User: The target is eukaryotic translation initiation factor 4 gamma 1-like, from Bilateria.

Target sequence: MCLCVQANLDEQQMSSNMLVRALMTCICQSAIIYETPNKVDAAKISKRAKVLQKYLSDDKKELQALYALQALMVELEQPANLLRMFFDSLYDEDVIKEEAFYKWESSKDPAEQQGKGVALKSVTAFFTWLREAEDEDESDNS

Starting minibinder: ELFDFMLEASEILQKKGSNASSSALYIIFVTFINRFLEELDEEEEEEEDEEEEEEFLEELEMFIEFLEKMLKIIEEKRNS

Here is the predicted structure of the unmutated complex.
């Protein structure tokens, strides 16, 4: 059972990631407004942001949360603009920081490739805006 | 109500947790977190008071902390 031994080591890390992924999936799924097109209830994200911030304690956990959101989009069959709306809200509430968004953008983790191409296309405008916001932030630095 | 969720989760995790795959544990956690959030949403729609909203968030945090502790217990059982 060599795979079981490796799974035990990964399972402690995977179990911590499991809770983060479950929490992100549930909170985001609960904030979906099922209209045509689907929308995000930003107020629900805002009200739950403190809980998300607590459990997304570093950029590795933030990346796991983004993978969970990527998987949620696959499950929902890639609703138009939904992922971008989530990214907007998660950045605005400081739940996920720019470093984690960039790591997700460039990640080539073979376990997390399902739906990544469509997801990247759907958030091109978000990353363009994010890079412009970074420039503005450097401007305001004292 | 929080007690009811904790008791139910404890029963299921004790029965299945030590033998459950990672995928099965994930589904159990999603199921309970979703049910808790649905109850929280119902209470928020009935109440607009900021103090009650903070109480609901505190209950959510307590429930997530409970799930985290149950996960540690399950991992300890698997290692023994």

Expert: Every structure and binding outcome here is computed, and none is measured in an assay.

User: Consider the binder swaps I33→M, E68→G and E75→D. Do they raise, lower or preserve predicted binding?

Expert: They lower it sharply. In the starting binder, I33 on helix 2 nestles against target A22, L23 and C26. On helix 3, E68 touches target L19 and E75 hydrogen-bonds to target S15. The candidate has no reliable placement, so its contacts are unknown. Reshaping a hydrophobic contact or putting flexible glycine in a helix could each contribute.

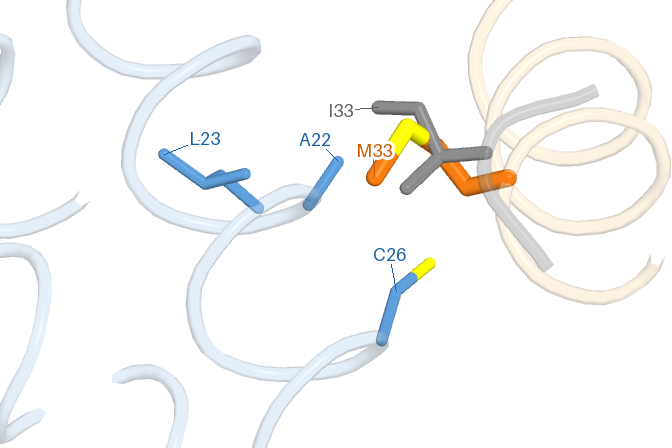
Binder I33→M beside target A22, L23 and C26, with the old side chain gray, the new one orange and target residues blue. Each close-up shows one of several predicted models, with close polar atoms joined by dashes; the text counts only contacts that most of the models share.

User: Is predicted binding better after D41→E, L57→D and K69→E?

Expert: No, it is about the same. On helix 3, D57 replaces leucine's contact with target R48 by a salt bridge. On helix 2, E41 keeps the bridge to target K44 but loses the one to R48, so the changes may offset. Position 69 stays off the interface. The starting binder remains the current lead.

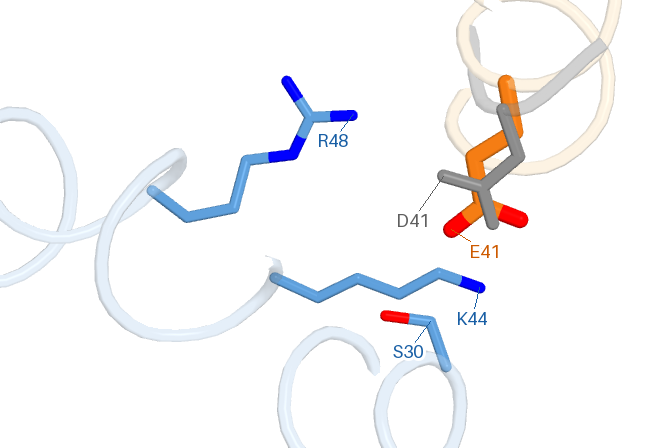
Binder D41→E with target S30, K44 and R48.

User: How would you classify Q14→E, L57→D, E58→R and E68→Y for affinity?

Expert: As predicted to enhance it, making this candidate the current lead. Y68 reaches target S16, L19 and Y55, where glutamate met only L19, and an aromatic ring plausibly suits that largely hydrophobic patch. D57 again pairs with target R48, while positions 14 and 58 make no lasting contact. Binder E65 gains a hydrogen bond to target Y55, though binder E53 loses its bridge to target K47. No single swap can take the credit.

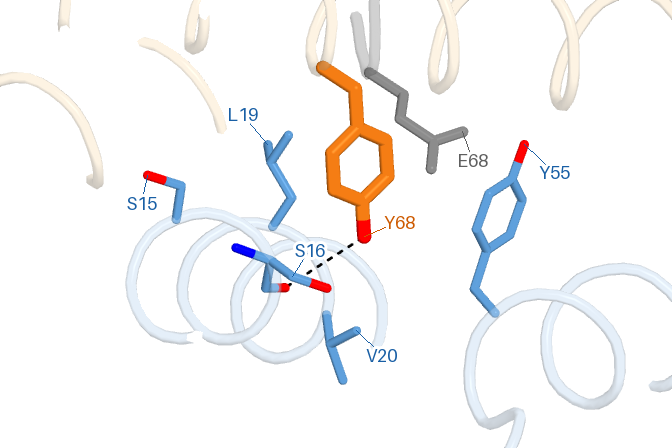
Binder E68→Y with target S15, S16, L19, V20 and Y55.

User: Following S22→R, E61→R, E65→A and L71→I, how does the candidate compare with the current lead?

Expert: It is predicted to bind far worse. On helix 3, E61 forms a salt bridge with target K54, whereas R61 puts positive charge beside it. A65 gives up the hydrogen bond to target Y55, and I71 loses leucine's contacts with target S15 and L19. R22 leans against target M18, but the binder shifts, and its L60 and I64 lose hydrophobic contacts. Charge repulsion and poorer packing probably both matter.

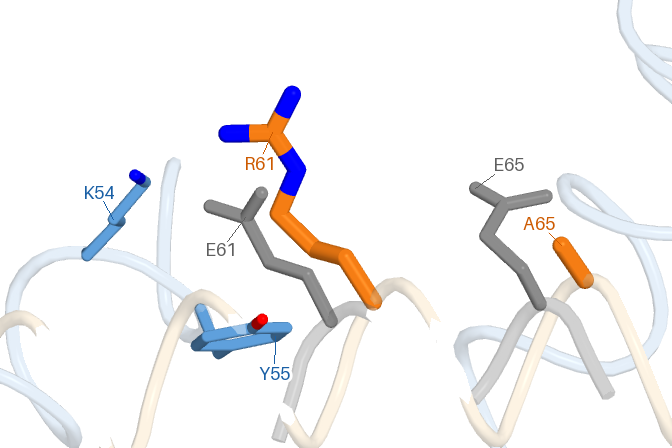
Binder E61→R and E65→A with target K54 and Y55, the old binder overlaid on the new pose.

User: Do N34→S, D41→E and K72→R make the association less stable?

Expert: No, it is predicted to become more stable, and this is now the current lead. The longer E41 keeps its bridge to target K44 and trades target R48 for a hydrogen bond to target S30. S34, on helix 2, only grazes target C26, which asparagine rested against, and R72 makes no lasting contact. The hydrogen bond may help, but D41→E also appeared in a neutral candidate, so the cause is uncertain.

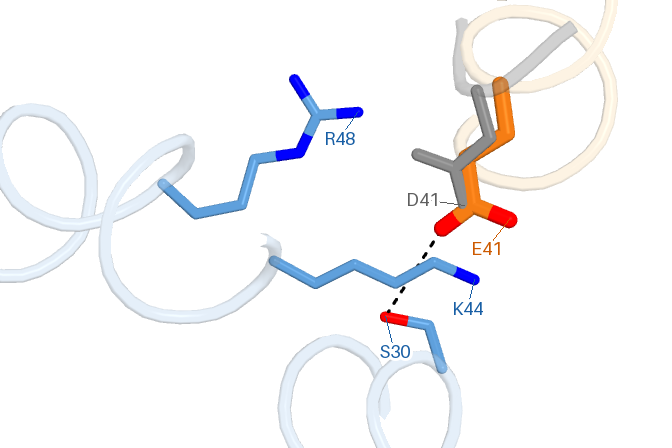
Binder D41→E with target S30, K44 and R48.

User: Do E44→Q, E61→M, E65→D and E75→T improve recognition of the target?

Expert: No, predicted recognition worsens greatly. Neutral Q44 on helix 2 loses the salt bridges to target K47 and R48. M61 still touches target K54 but cannot pair with its charge. D65 keeps the polar links to target K54 and Y55, while T75 loses the hydrogen bond to target S15. Binder E41 also loses its partners. This basic stretch of the target seems to favor acidic neighbors.

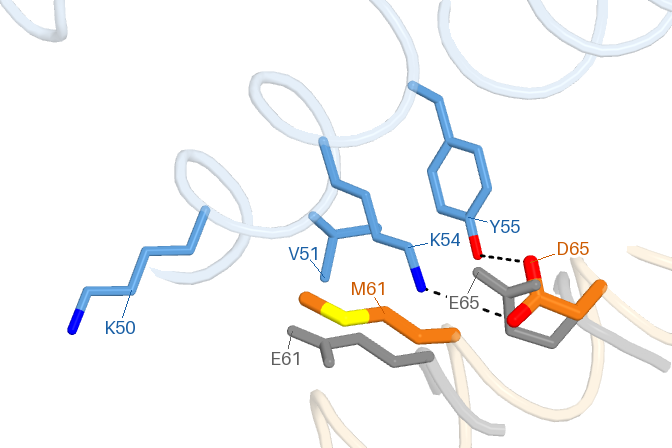
Binder E61→M and E65→D with target K50, V51, K54 and Y55.

User: What do S34→I, E41→Y, E65→M and E75→H do to predicted binding?

Expert: They reduce it greatly, leaving no dependable model of the complex. In the current lead, S34 skims target C26, E41 engages target S30 and K44, E65 engages target K54 and Y55, and E75 bonds to target S15. Removing these acids plausibly costs charge pairing and hydrogen bonds.

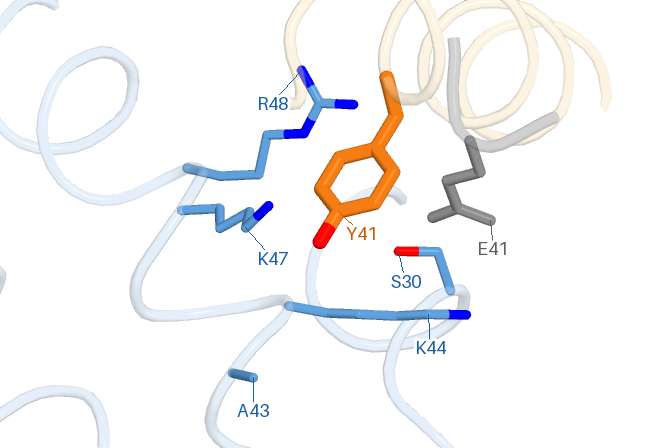
Binder E41→Y with target S30, A43, K44, K47 and R48.

User: Is binding expected to be better after L2→F, I64→G and E65→A?

Expert: No, far worse, and the binder cannot be placed with confidence. L2 on helix 1 lies outside the interface, but I64 on helix 3 fits against target L23 and Y55. Glycine removes that hydrophobic side chain and may loosen the helix, while A65 lacks the carboxylate that engages target K54 and Y55.

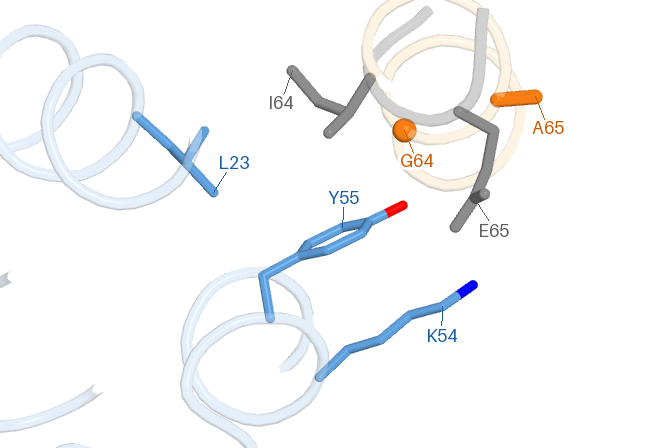
Binder I64→G and E65→A with target L23, K54 and Y55, the candidate overlaid on the earlier pose.

User: Is the candidate with E39→Y and K69→E affinity-enhancing, affinity-reducing or neutral?

Expert: Affinity-enhancing, by prediction, so it becomes the current lead. Neither position 39 on helix 2 nor position 69 on helix 3 holds a lasting target contact, before or after. The contacts do not explain this gain.

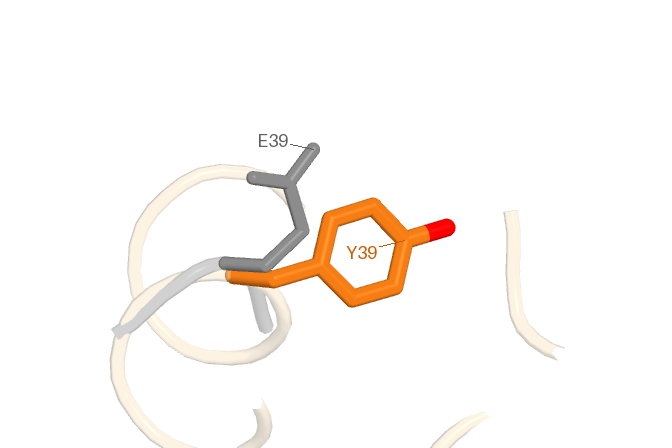
Binder E39→Y, with no target residue close enough to draw.

User: How does a candidate with I64→G, L71→I and I74→V compare with the current lead?

Expert: Its predicted binding is much weaker. G64 has a backbone hydrogen bond to target Y55 but loses isoleucine's packing against it and target L23. I71 meets target S16 and L19 instead of S15, M18 and L19, and V74 newly touches S15. The binder shifts, and its L60 leaves target V51. Helix 3 seems to need its original hydrophobic shapes to seat well.

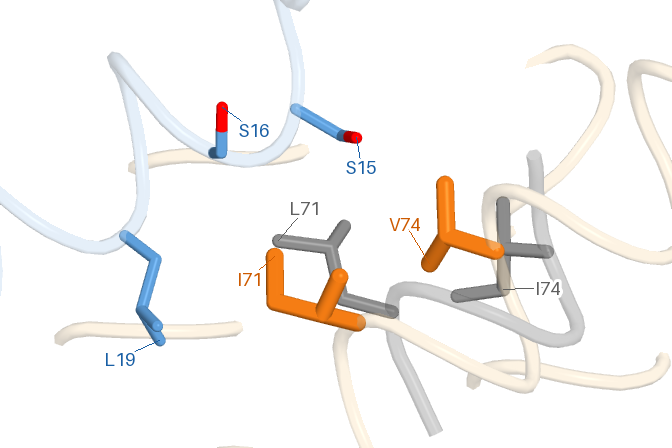
Binder L71→I and I74→V with target S15, S16 and L19, the old binder overlaid on the new pose.

User: Do Y26→F, L40→K and E65→F destabilize the complex?

Expert: Yes, it is modelled as much less stable. On helix 2, F26 still lies against target M18, R21 and A22, but lacks the hydroxyl that bonds to target T25. K40 loses leucine's faint contact with target R48. F65 keeps only a backbone hydrogen bond to target Y55, and binder E41 replaces binder E44 in pairing with R48. The lost polar groups may matter, though neither is tested alone.

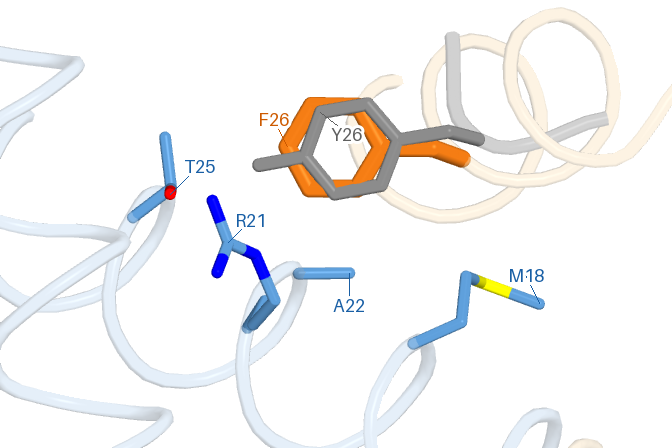
Binder Y26→F with target M18, R21, A22 and T25.

User: Does recognition improve with S22→L, E61→K and I64→A?

Expert: No, it is predicted to be far poorer, with no trustworthy pose. S22 only brushes target M18 in the current lead, so the other swaps are likelier causes. K61 would replace a salt bridge to target K54 with like charge, and A64 is probably too small to cover target L23 and Y55.

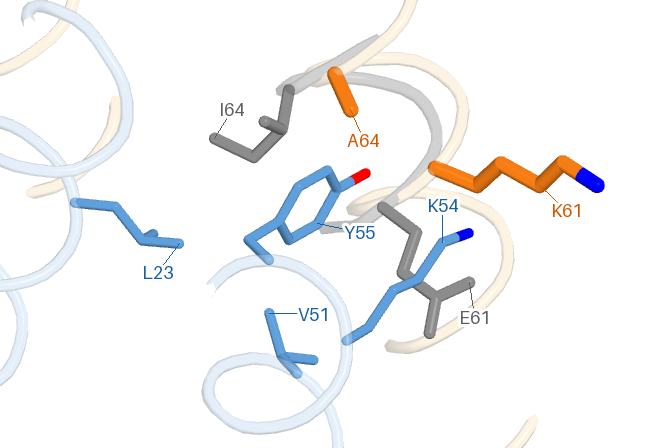
Binder E61→K and I64→A with target L23, V51, K54 and Y55, the candidate overlaid on the earlier pose.

User: Consider Y26→G, I33→Q, L40→V and D57→S. Which way does predicted binding move?

Expert: Steeply down, and no credible arrangement emerges. G26 removes the ring covering target M18, R21 and A22. Q33 brings a polar amide to the hydrophobic patch at target A22, L23 and C26. S57 cannot form aspartate's salt bridge to target R48, a residue L40 only grazes. Several of these changes could be costly.

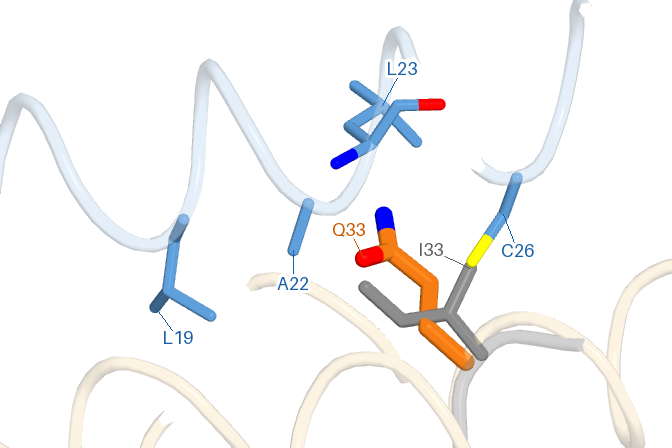
Binder I33→Q with target L19, A22, L23 and C26, the candidate overlaid on the earlier pose.

User: Is binding any better after E59→S and I73→L?

Expert: No, it is predicted to be essentially unchanged, so the current lead stays. Both positions are on helix 3 and have no lasting target contact with either side chain, which probably explains the tolerance.

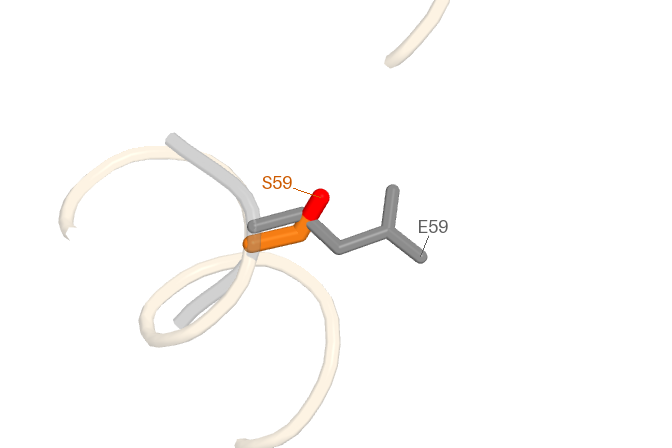
Binder E59→S, with no target residue close enough to draw.

User: How would you classify S21→Q with L67→I?

Expert: As strongly affinity-reducing in the prediction. Loop position 21 makes no lasting contact either way. L67 on helix 3 rests against target L19, and I67 does not. Binder I64 picks up L19, but binder L71 loses it and binder Y68 loses its packing with target Y55. Isoleucine branches nearer the backbone than leucine, which may disturb this cluster.

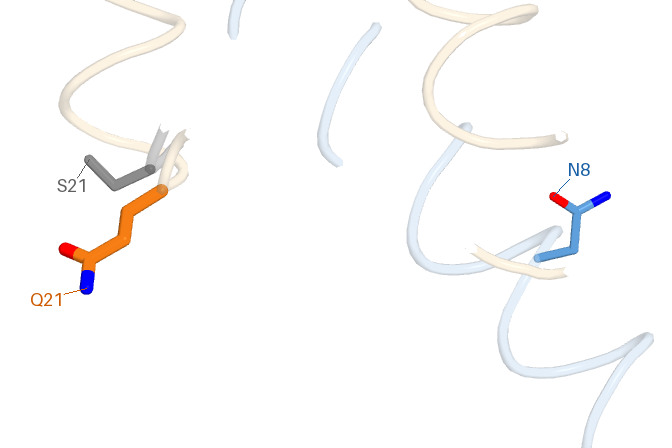
Binder S21→Q with target N8.

User: Following F29→H, V30→A, L67→M and L71→I, how does binding compare with the current lead?

Expert: It is predicted to be far worse, and the binder's position is unresolved. In the current lead, F29 on helix 2 joins L67 and L71 around target L19, while V30 meets target A22 and C26. A more polar ring, a smaller side chain and two reshaped ones probably erode that hydrophobic fit.

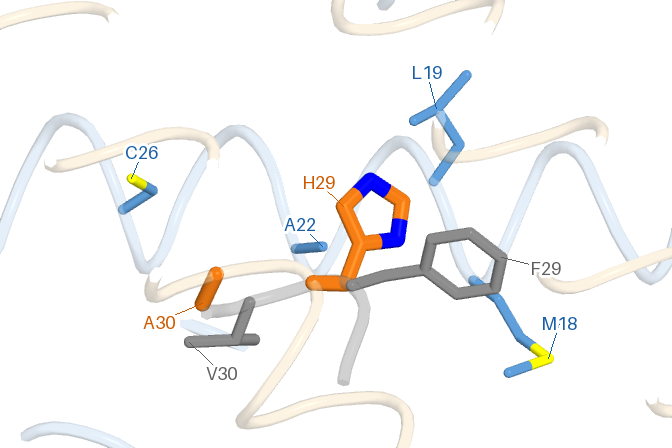
Binder V30→A and F29→H with target M18, L19, A22 and C26.

User: Do S18→P, E61→Q, I64→G and E65→A make the association less stable?

Expert: Yes, much less stable by prediction, with no convincing pose. Q61 removes the charge that pairs with target K54, while G64 and A65 strip away side chains that meet target Y55. S18 is off the interface, but proline could distort helix 1.

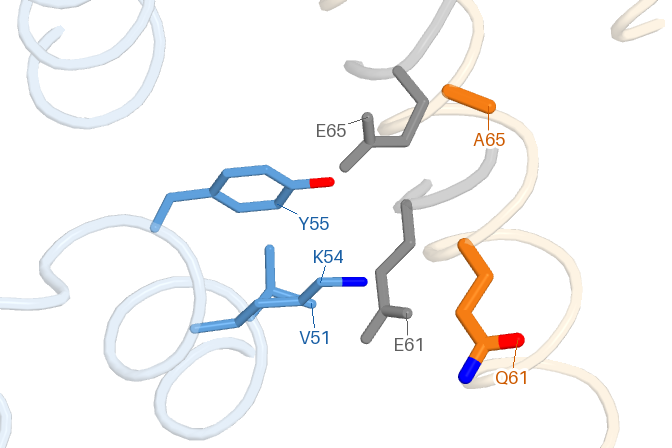
Binder E61→Q and E65→A with target V51, K54 and Y55, the candidate overlaid on the earlier pose.

User: Do E61→T and L71→A improve recognition?

Expert: No, predicted recognition worsens. T61 still touches target K54 and keeps the backbone hydrogen bond to target Y55, but the salt bridge is gone. A71 only skims target S15, where leucine reaches S15, M18 and L19. Either loss could explain the decline.

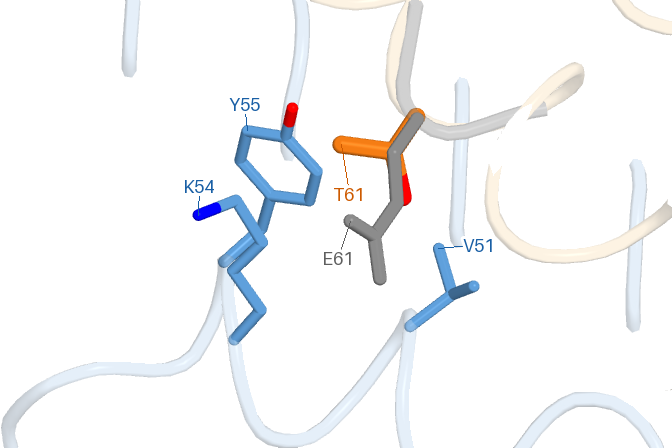
Binder E61→T with target V51, K54 and Y55.

User: Which design is best overall, and what does this target want?

Expert: The best is the current lead, carrying Q14→E, N34→S, E39→Y, D41→E, L57→D, E58→R, E68→Y, K69→E and K72→R. It has a confidently modelled interface and is predicted to bind far better than the starting binder.

Final sequence: ELFDFMLEASEILEKKGSNASSSALYIIFVTFISRFLEYLEEEEEEEEDEEEEEEFDRELEMFIEFLYEMLRIIEEKRNS

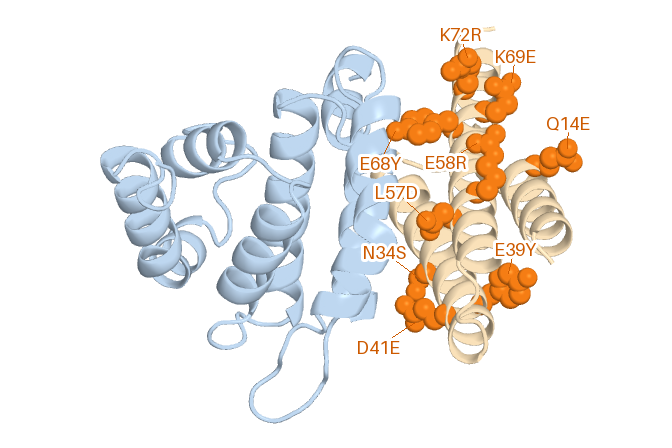
The final complex, with the target pale blue, the binder pale orange and side chains that differ from the start as orange spheres.

The predictions favor a hydrophobic face built from binder helices 2 and 3. L25, F29, V30, I33 and L37 cover the target from M18 to I27. L60 meets target V51, I64 meets target L23 and Y55, and L67 and L71 close around target L19. Tyrosine suits binder positions 26 and 68, offering a ring for packing and hydrogen bonds to target T25 and the backbone of target S16.

Beside that face, they favor acids: binder E41, E44, D57 and E61 opposite target K44, K47, R48 and K54, with binder E65 bonding to target Y55.

They disfavor candidates that remove those acids, put positive charge at binder 61, shrink 64 or 71, replace leucine with isoleucine at 67 or 71, or make 29 or 33 more polar. Because the swaps come in groups, these patterns are better supported than the effect of any single swap.